# Editing a minibinder against a Clostridioides peptidoglycan-binding protein

Target, a peptidoglycan-binding protein from Clostridioides: MLKKLKKMLLITCCLFMMSSTAFAETQNSEGKSFTISGYTFMYENAPQEIKDKYKENCLDIGVEPQPNDEIFITPSELKTYSNIDMYSARSSSFTVTYHYSYYKVTGDKNYTVNTSTIVKYGNSGNPVHLVQLLLKKVGYALEVDSQFGNTTLSKVKSFQGSYGLTVDGIVGSATWKKFASATNLD

Starting minibinder: QVLSEEEAKKLMMEIILMVTDEEYNQMQQEAQQEAQDVEEGEEEEFASRFLRRQFRRLQRRQQQ

Folding the sequences together gives this model.
Amino acid sequence: MLKKLKKMLLITCCLFMMSSTAFAETQNSEGKSFTISGYTFMYENAPQEIKDKYKENCLDIGVEPQPNDEIFITPSELKTYSNIDMYSARSSSFTVTYHYSYYKVTGDKNYTVNTSTIVKYGNSGNPVHLVQLLLKKVGYALEVDSQFGNTTLSKVKSFQGSYGLTVDGIVGSATWKKFASATNLD
Amino acid sequence: QVLSEEEAKKLMMEIILMVTDEEYNQMQQEAQQEAQDVEEGEEEEFASRFLRRQFRRLQRRQQQ
């Protein structure tokens, strides 16, 4: 019984371990959204290459990595690592909707970010996590780790330049609005 | 036939190496839809068949 359940959970983790509420009933009845699927690693158990990159992002902004910190990585980023042990990974996904004055994120995390929020170098937390999801959806190469370090700064500047915004690396109302059109959320 | 734990892990990694993020997202949605009809106790057989089918689709595409 227990061995069978653990075996079923492992296969499900590789394929189906997502929040059932995020996919069950309301996804298709509301406005425009996108869903990004991938894998979440907990820092203390993550493969060394993933730990090293996360530590670098934390050092950029003067924070210490914590054991339970989570890093979300999509298949395109997983390909860049040479030796990934997936036993520590959790399959996860995030669904993003845009409501003009705010974004809503559901799935493995659930939160709201007002478009009046300013997100910039040195910030951490859910607003940074959302910026990284949006950058990922546009097609930028980065991990979603909630730390606004040098990599995230570089990608925000690239996004701003590509979409005709002031290239200041600061996500304000103009950049939030442009993210929505660039990801087909508006 | 049901894949062993090691076989499933290896096959999933092969799939990851062959897909874009968008294709992975579509594959996950397809799996969720098909899983709705899977009866209790048939999850491993379903997962094994689904993984093999996806791998064969991707492998054939790669050879074209």

All structures and binding outcomes here are computed predictions, and none comes from an assay.

1. The first design makes the edit D21E in the starting binder, which is the template until something outranks it. It ranks far worse. In the template's second helix, Asp21 hydrogen-bonds to the target's Thr74 and Ser76, including the Ser76 backbone, and forms a salt bridge with target Lys136. With glutamate, the model cannot place the binder reliably. The charge is unchanged, so the extra methylene probably carries the carboxylate past its partners.

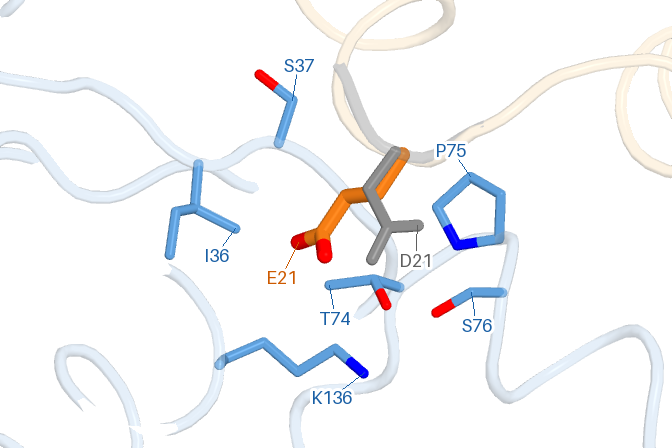
D21E, laid onto the template's pose near target Thr74, Ser76 and Lys136, with the old side chain gray, the new one orange and target residues blue. Each close-up shows one of several predicted models, with close polar atoms joined by dashes; the text counts only contacts that most of the models share.

2. E5M, in the first helix, is predicted to be harmless but no help. Glu5 only grazes the target's Lys7, Leu10 and Tyr87, and methionine finds no lasting partner. The binder's Lys9 also loses touch with Tyr87, at no apparent cost. Position 5 seems too peripheral to matter much, and the template stays.

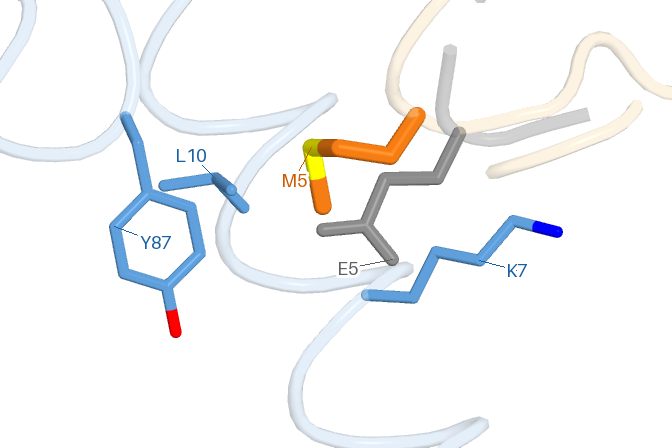
E5M near target Lys7, Leu10 and Tyr87.

3. With L3E, K9I and E44Y together, the binder is less likely to bind, by the model. Leu3 has no regular target partner, but Lys9 forms a salt bridge with the target's Asp85 and rests against its Tyr87, while Glu44 meets target Lys7. Isoleucine cannot make that salt bridge, which is one possible cause. The new complex is too uncertain to interpret, however, and no edit can be singled out.

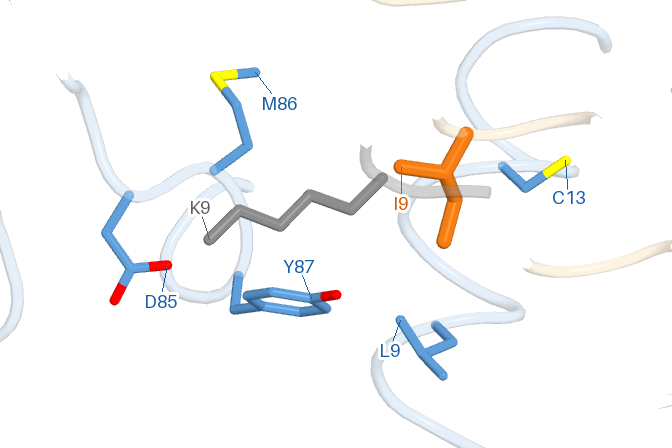
K9I near target Asp85, Met86 and Tyr87.

4. I16F ranks level with the template and is not adopted. Ile16, in the first helix, sits against a hydrophobic patch formed by the target's Tyr39, Pro75 and Leu78. Phenylalanine keeps these partners and also reaches Gly38, Thr74 and Met86, but the binder moves as well. Its Tyr24 loses contact with target Tyr39, hydrogen bond included, and its Asp21 comes close to the like-charged target Glu77. What the larger ring gains is plausibly spent on disturbing its neighbors.

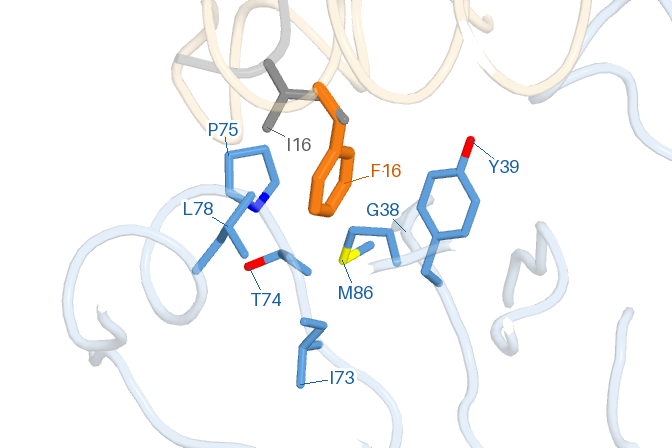
I16F among target Tyr39, Pro75, Leu78 and Met86.

5. The edit N25R is predicted to be harmful. Asn25, in the second helix, hydrogen-bonds to the backbone of the target's Thr35 and Ser37, which lie in a strand. A compact amide suits the exposed backbone groups of a strand, whereas arginine is long, charged and unable to accept hydrogen bonds. That mismatch may be why the model finds no dependable arrangement for this design.

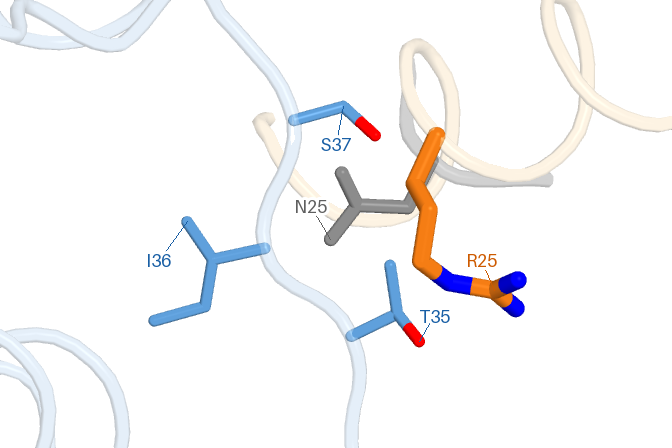
N25R beside target Thr35, Ile36 and Ser37.

6. Combining M13I, L17K and E43Q gives a design that ranks better. Met13 touches the target's Met86, and isoleucine reaches both Met86 and Ile84. Leu17 lies against target Lys79, while the new lysine lies against Ile84, presumably through its aliphatic stem. The binder's Ile16 also picks up Met86. In the third helix, Gln43 gives up the contact that Glu43 makes with target Met8. Fuller coverage of the hydrophobic Ile84 and Met86 is a reasonable explanation, though the edits are not separated. All three pass into the new template.

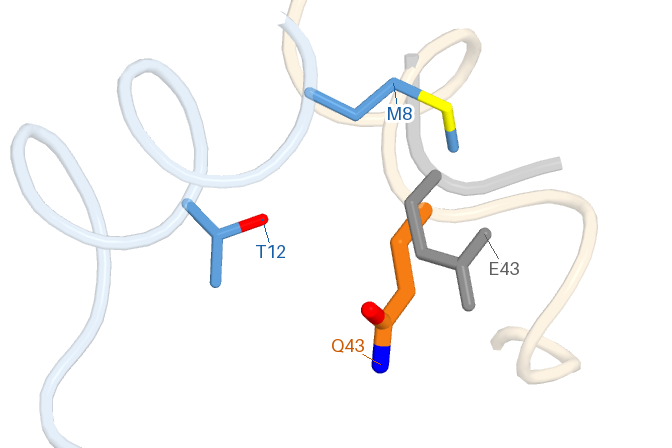
E43Q near target Met8 and Thr12.

7. I16V, K17M and A31F together rank worse. Valine, one carbon smaller than Ile16, keeps the target's Tyr39, Pro75 and Leu78 but loses Met86. Met17 lies against target Lys79 in place of Ile84, and the binder's Ile13 loses Ile84 too. At position 31, the contact moves from target Phe16 to Met18. The design thus undoes the coverage gained in design 6, which may account for the drop.

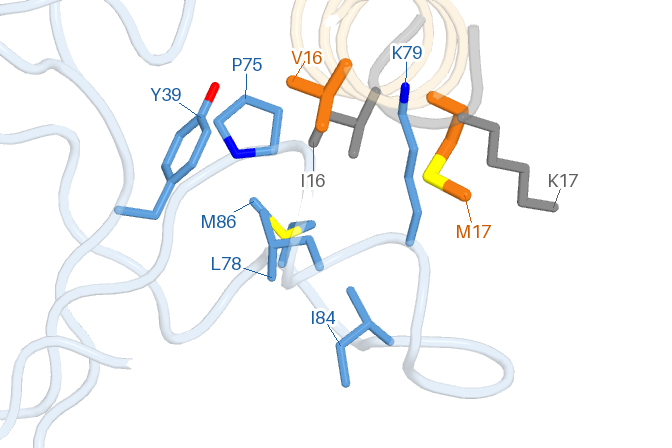
I16V and K17M near target Tyr39, Pro75, Leu78, Lys79, Ile84 and Met86.

8. By the model, a binder carrying M12W, K17Q and N25Q is much less likely to bind. Met12 touches the target's Leu15, whereas tryptophan meets Cys14 and Tyr39 and hydrogen-bonds to the latter. Gln25 touches target Thr35 and still hydrogen-bonds to Ser37. Yet Gln17 leaves Ile84 and only brushes Lys79, Ile13 loses both Ile84 and Met86, and Ile16 loses Met86. The new polar contacts apparently cannot pay for the first helix losing this hydrophobic surface, whichever edit causes it.

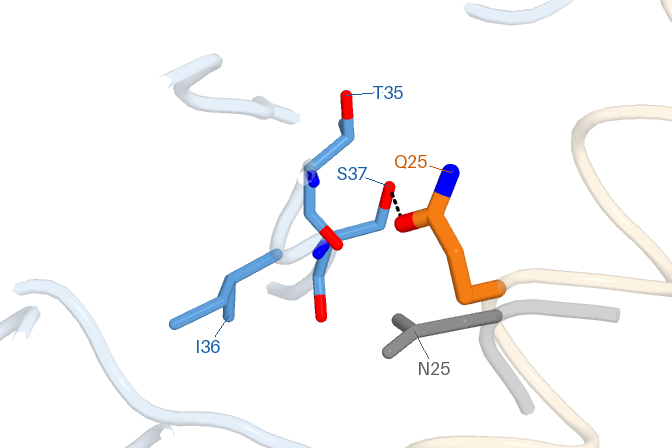
N25Q beside target Thr35, Ile36 and Ser37.

9. A47S, in the third helix, is predicted to be helpful and joins the template. Ala47 touches the target's Phe16, while serine touches the neighboring Leu15. No hydrogen bond to the target appears for the added hydroxyl, so the contacts do not really explain the gain, although this time it belongs to a single edit.

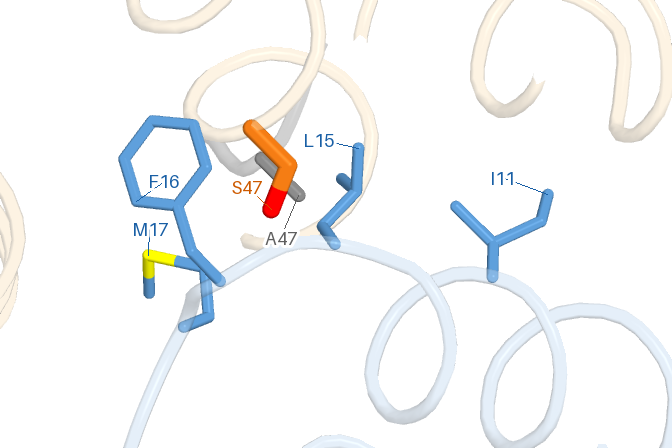
A47S near target Ile11, Leu15 and Phe16.

10. Q28M leaves the ranking about where it is, and the template stands. Gln28, in the second helix, lies against the target's Phe16 and Ser37. Methionine keeps Ser37 and trades Phe16 for Leu15 and Met18, while the binder's Glu44 loses target Ile11. A flexible nonpolar side chain suits these neighbors, but it seems to exchange one set of contacts for another of similar worth.

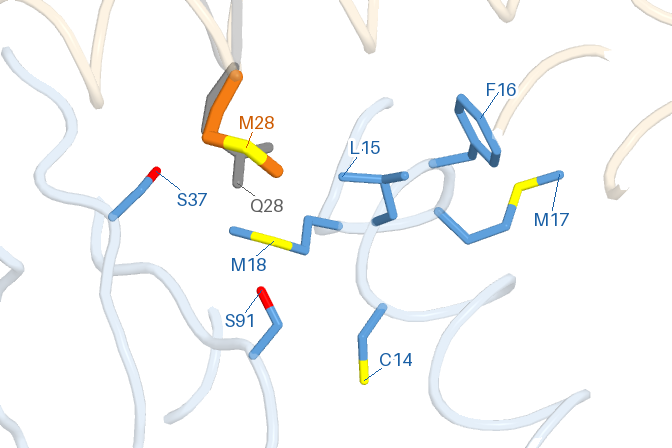
Q28M near target Leu15, Phe16, Met18 and Ser37.

11. The design with M12W, K17V and Q28L ranks far worse. In the template, Met12 meets the target's Cys14 and Leu15, Lys17 meets Ile84, and Gln28 meets Phe16 and Ser37. No trustworthy complex emerges after the edits. As in design 8, a bulky tryptophan at 12 accompanies a large drop, but both designs also remove Lys17, so the blame cannot be assigned.

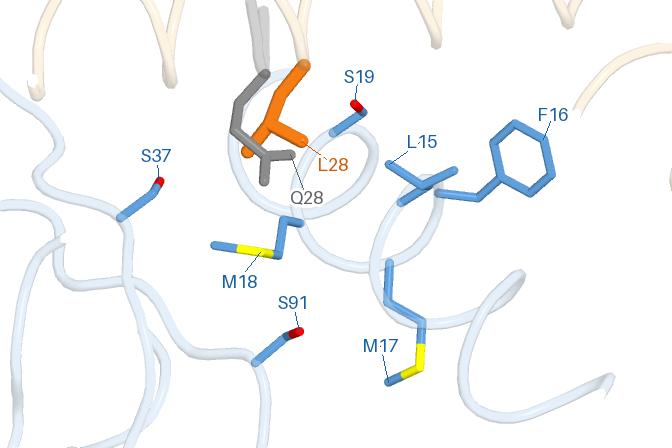
Q28L near target Leu15, Phe16, Met18 and Ser37.

12. V19L, E44Q and F46M are predicted to be very harmful as a set. Val19, in the loop between the first two helices, hydrogen-bonds through its backbone to the target's Lys79. Glu44 touches target Ile11, and Phe46 has no consistent target partner. Leucine has the same backbone groups as valine, so any harm there would be indirect, perhaps through the loop's shape. The model cannot settle on a binding position, leaving the cause open.

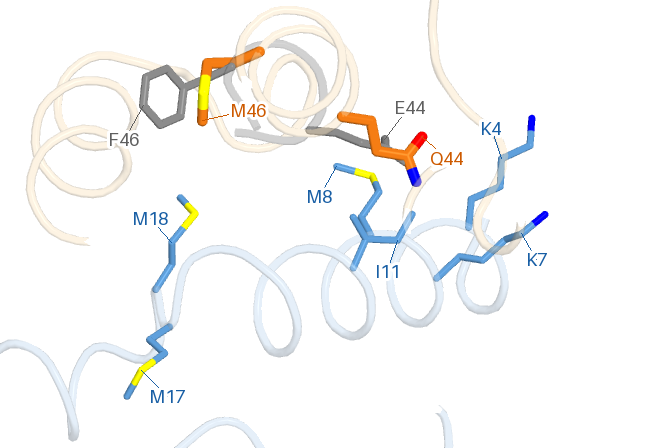
E44Q and F46M near target Lys7, Met8, Ile11 and Met17.

13. With A8Q, K17F and Q36E, the design is far less likely to bind, by the model. Ala8 only skims the target's Leu15, and neither Gln8 nor either residue at 36 holds a target contact. Phe17 rests against target Lys79 instead of Ile84, and the binder sits differently on the target. Position 17 is the natural suspect, since every design that replaces its lysine loses Ile84 contact there or becomes uncertain, but each has other edits too.

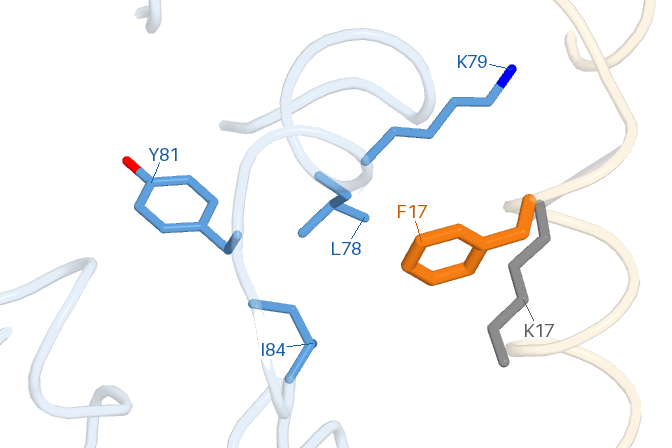
K17F near target Leu78, Lys79 and Ile84.

14. Y24F, A35F and S47T prove harmless in the prediction, with no gain, and are left behind. Phe24 keeps tyrosine's contacts with the target's Ser37, Tyr39 and Pro75 but lacks the hydroxyl that hydrogen-bonds to Tyr39. Phe35 reaches target Thr12 and Met18, where alanine has no partner, and Thr47 swaps serine's Leu15 contact for a hydrogen bond to Thr12. Either the hydrogen bond at 24 matters little, or these additions offset its loss.

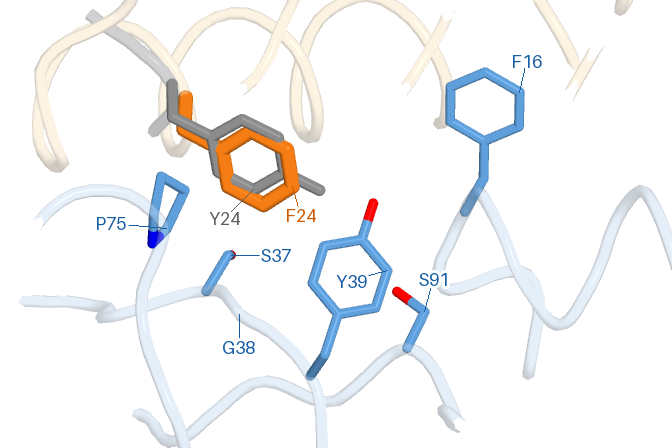
Y24F near target Ser37, Tyr39 and Pro75.

15. Y24H, Q28M and L51V together make the binder more likely to bind, by the model. Histidine preserves the contacts with the target's Ser37, Tyr39 and Pro75, and the hydrogen bond to Tyr39, using a smaller ring. Met28 keeps only target Ser37. Leu51 lies against target Leu15 and Phe16, whereas valine just grazes Leu15, and the binder's Glu44 loses Ile11. These thinner contacts do not explain the improvement. Q28M alone makes no difference in design 10, which points to the other edits or the combination. This design becomes the template.

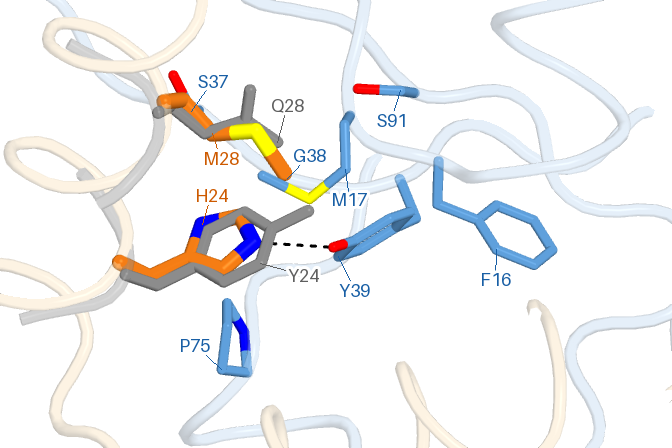
Y24H and Q28M near target Phe16, Ser37, Tyr39 and Pro75.

16. F50H ranks far worse. Phe50, in the third helix, has no persistent contact with the target, yet with histidine the binder can no longer be placed with confidence. Interface contacts offer no explanation. One possibility is that the hydrophobic ring helps hold the binder's own helices together, a job the more polar histidine would do poorly.

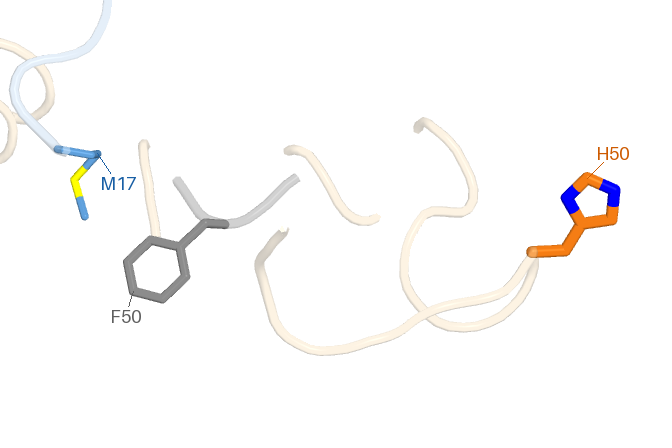
F50H, laid onto the template's pose near target Met17.

The best overall is design 15, which carries M13I, L17K, Y24H, Q28M, E43Q, A47S and L51V. It ranks far better than the starting binder, and its predicted interface is confident.

Final sequence: QVLSEEEAKKLMIEIIKMVTDEEHNQMMQEAQQEAQDVEEGEQEEFSSRFVRRQFRRLQRRQQQ

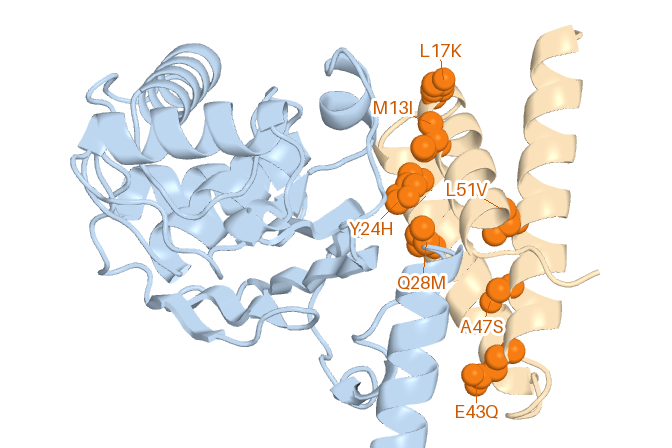
The whole final complex, with the target pale blue, the binder pale orange and the side chains that differ from the start as orange spheres.

For this target, the predictions favor a first helix that covers the hydrophobic surface made by Tyr39, Pro75, Leu78, Ile84 and Met86. Isoleucines at binder positions 13 and 16 do this, with Lys17 against target Ile84 and Lys9 against target Tyr87. Phenylalanine is tolerated at 16 without benefit. The backbone of binder Val19 then hydrogen-bonds to target Lys79.

In the second helix, the predictions favor short, well-placed polar groups. Binder Asp21 engages the target's Thr74, Ser76 and Lys136, with Glu22 adding a salt bridge to target Lys137, and Asn25 binds the target's strand backbone at Ser37. Position 24 suits an aromatic ring against target Tyr39 and Pro75, histidine in the best design, while 28 accepts glutamine or methionine. In the third helix, serine is preferred to alanine at 47, beside target Leu15.

The clearest things to avoid, each predicted to be harmful alone, are glutamate at 21, arginine at 25 and histidine at 50. Tryptophan at 12 and replacements for Lys17 also warrant caution, though that evidence comes only from combined edits.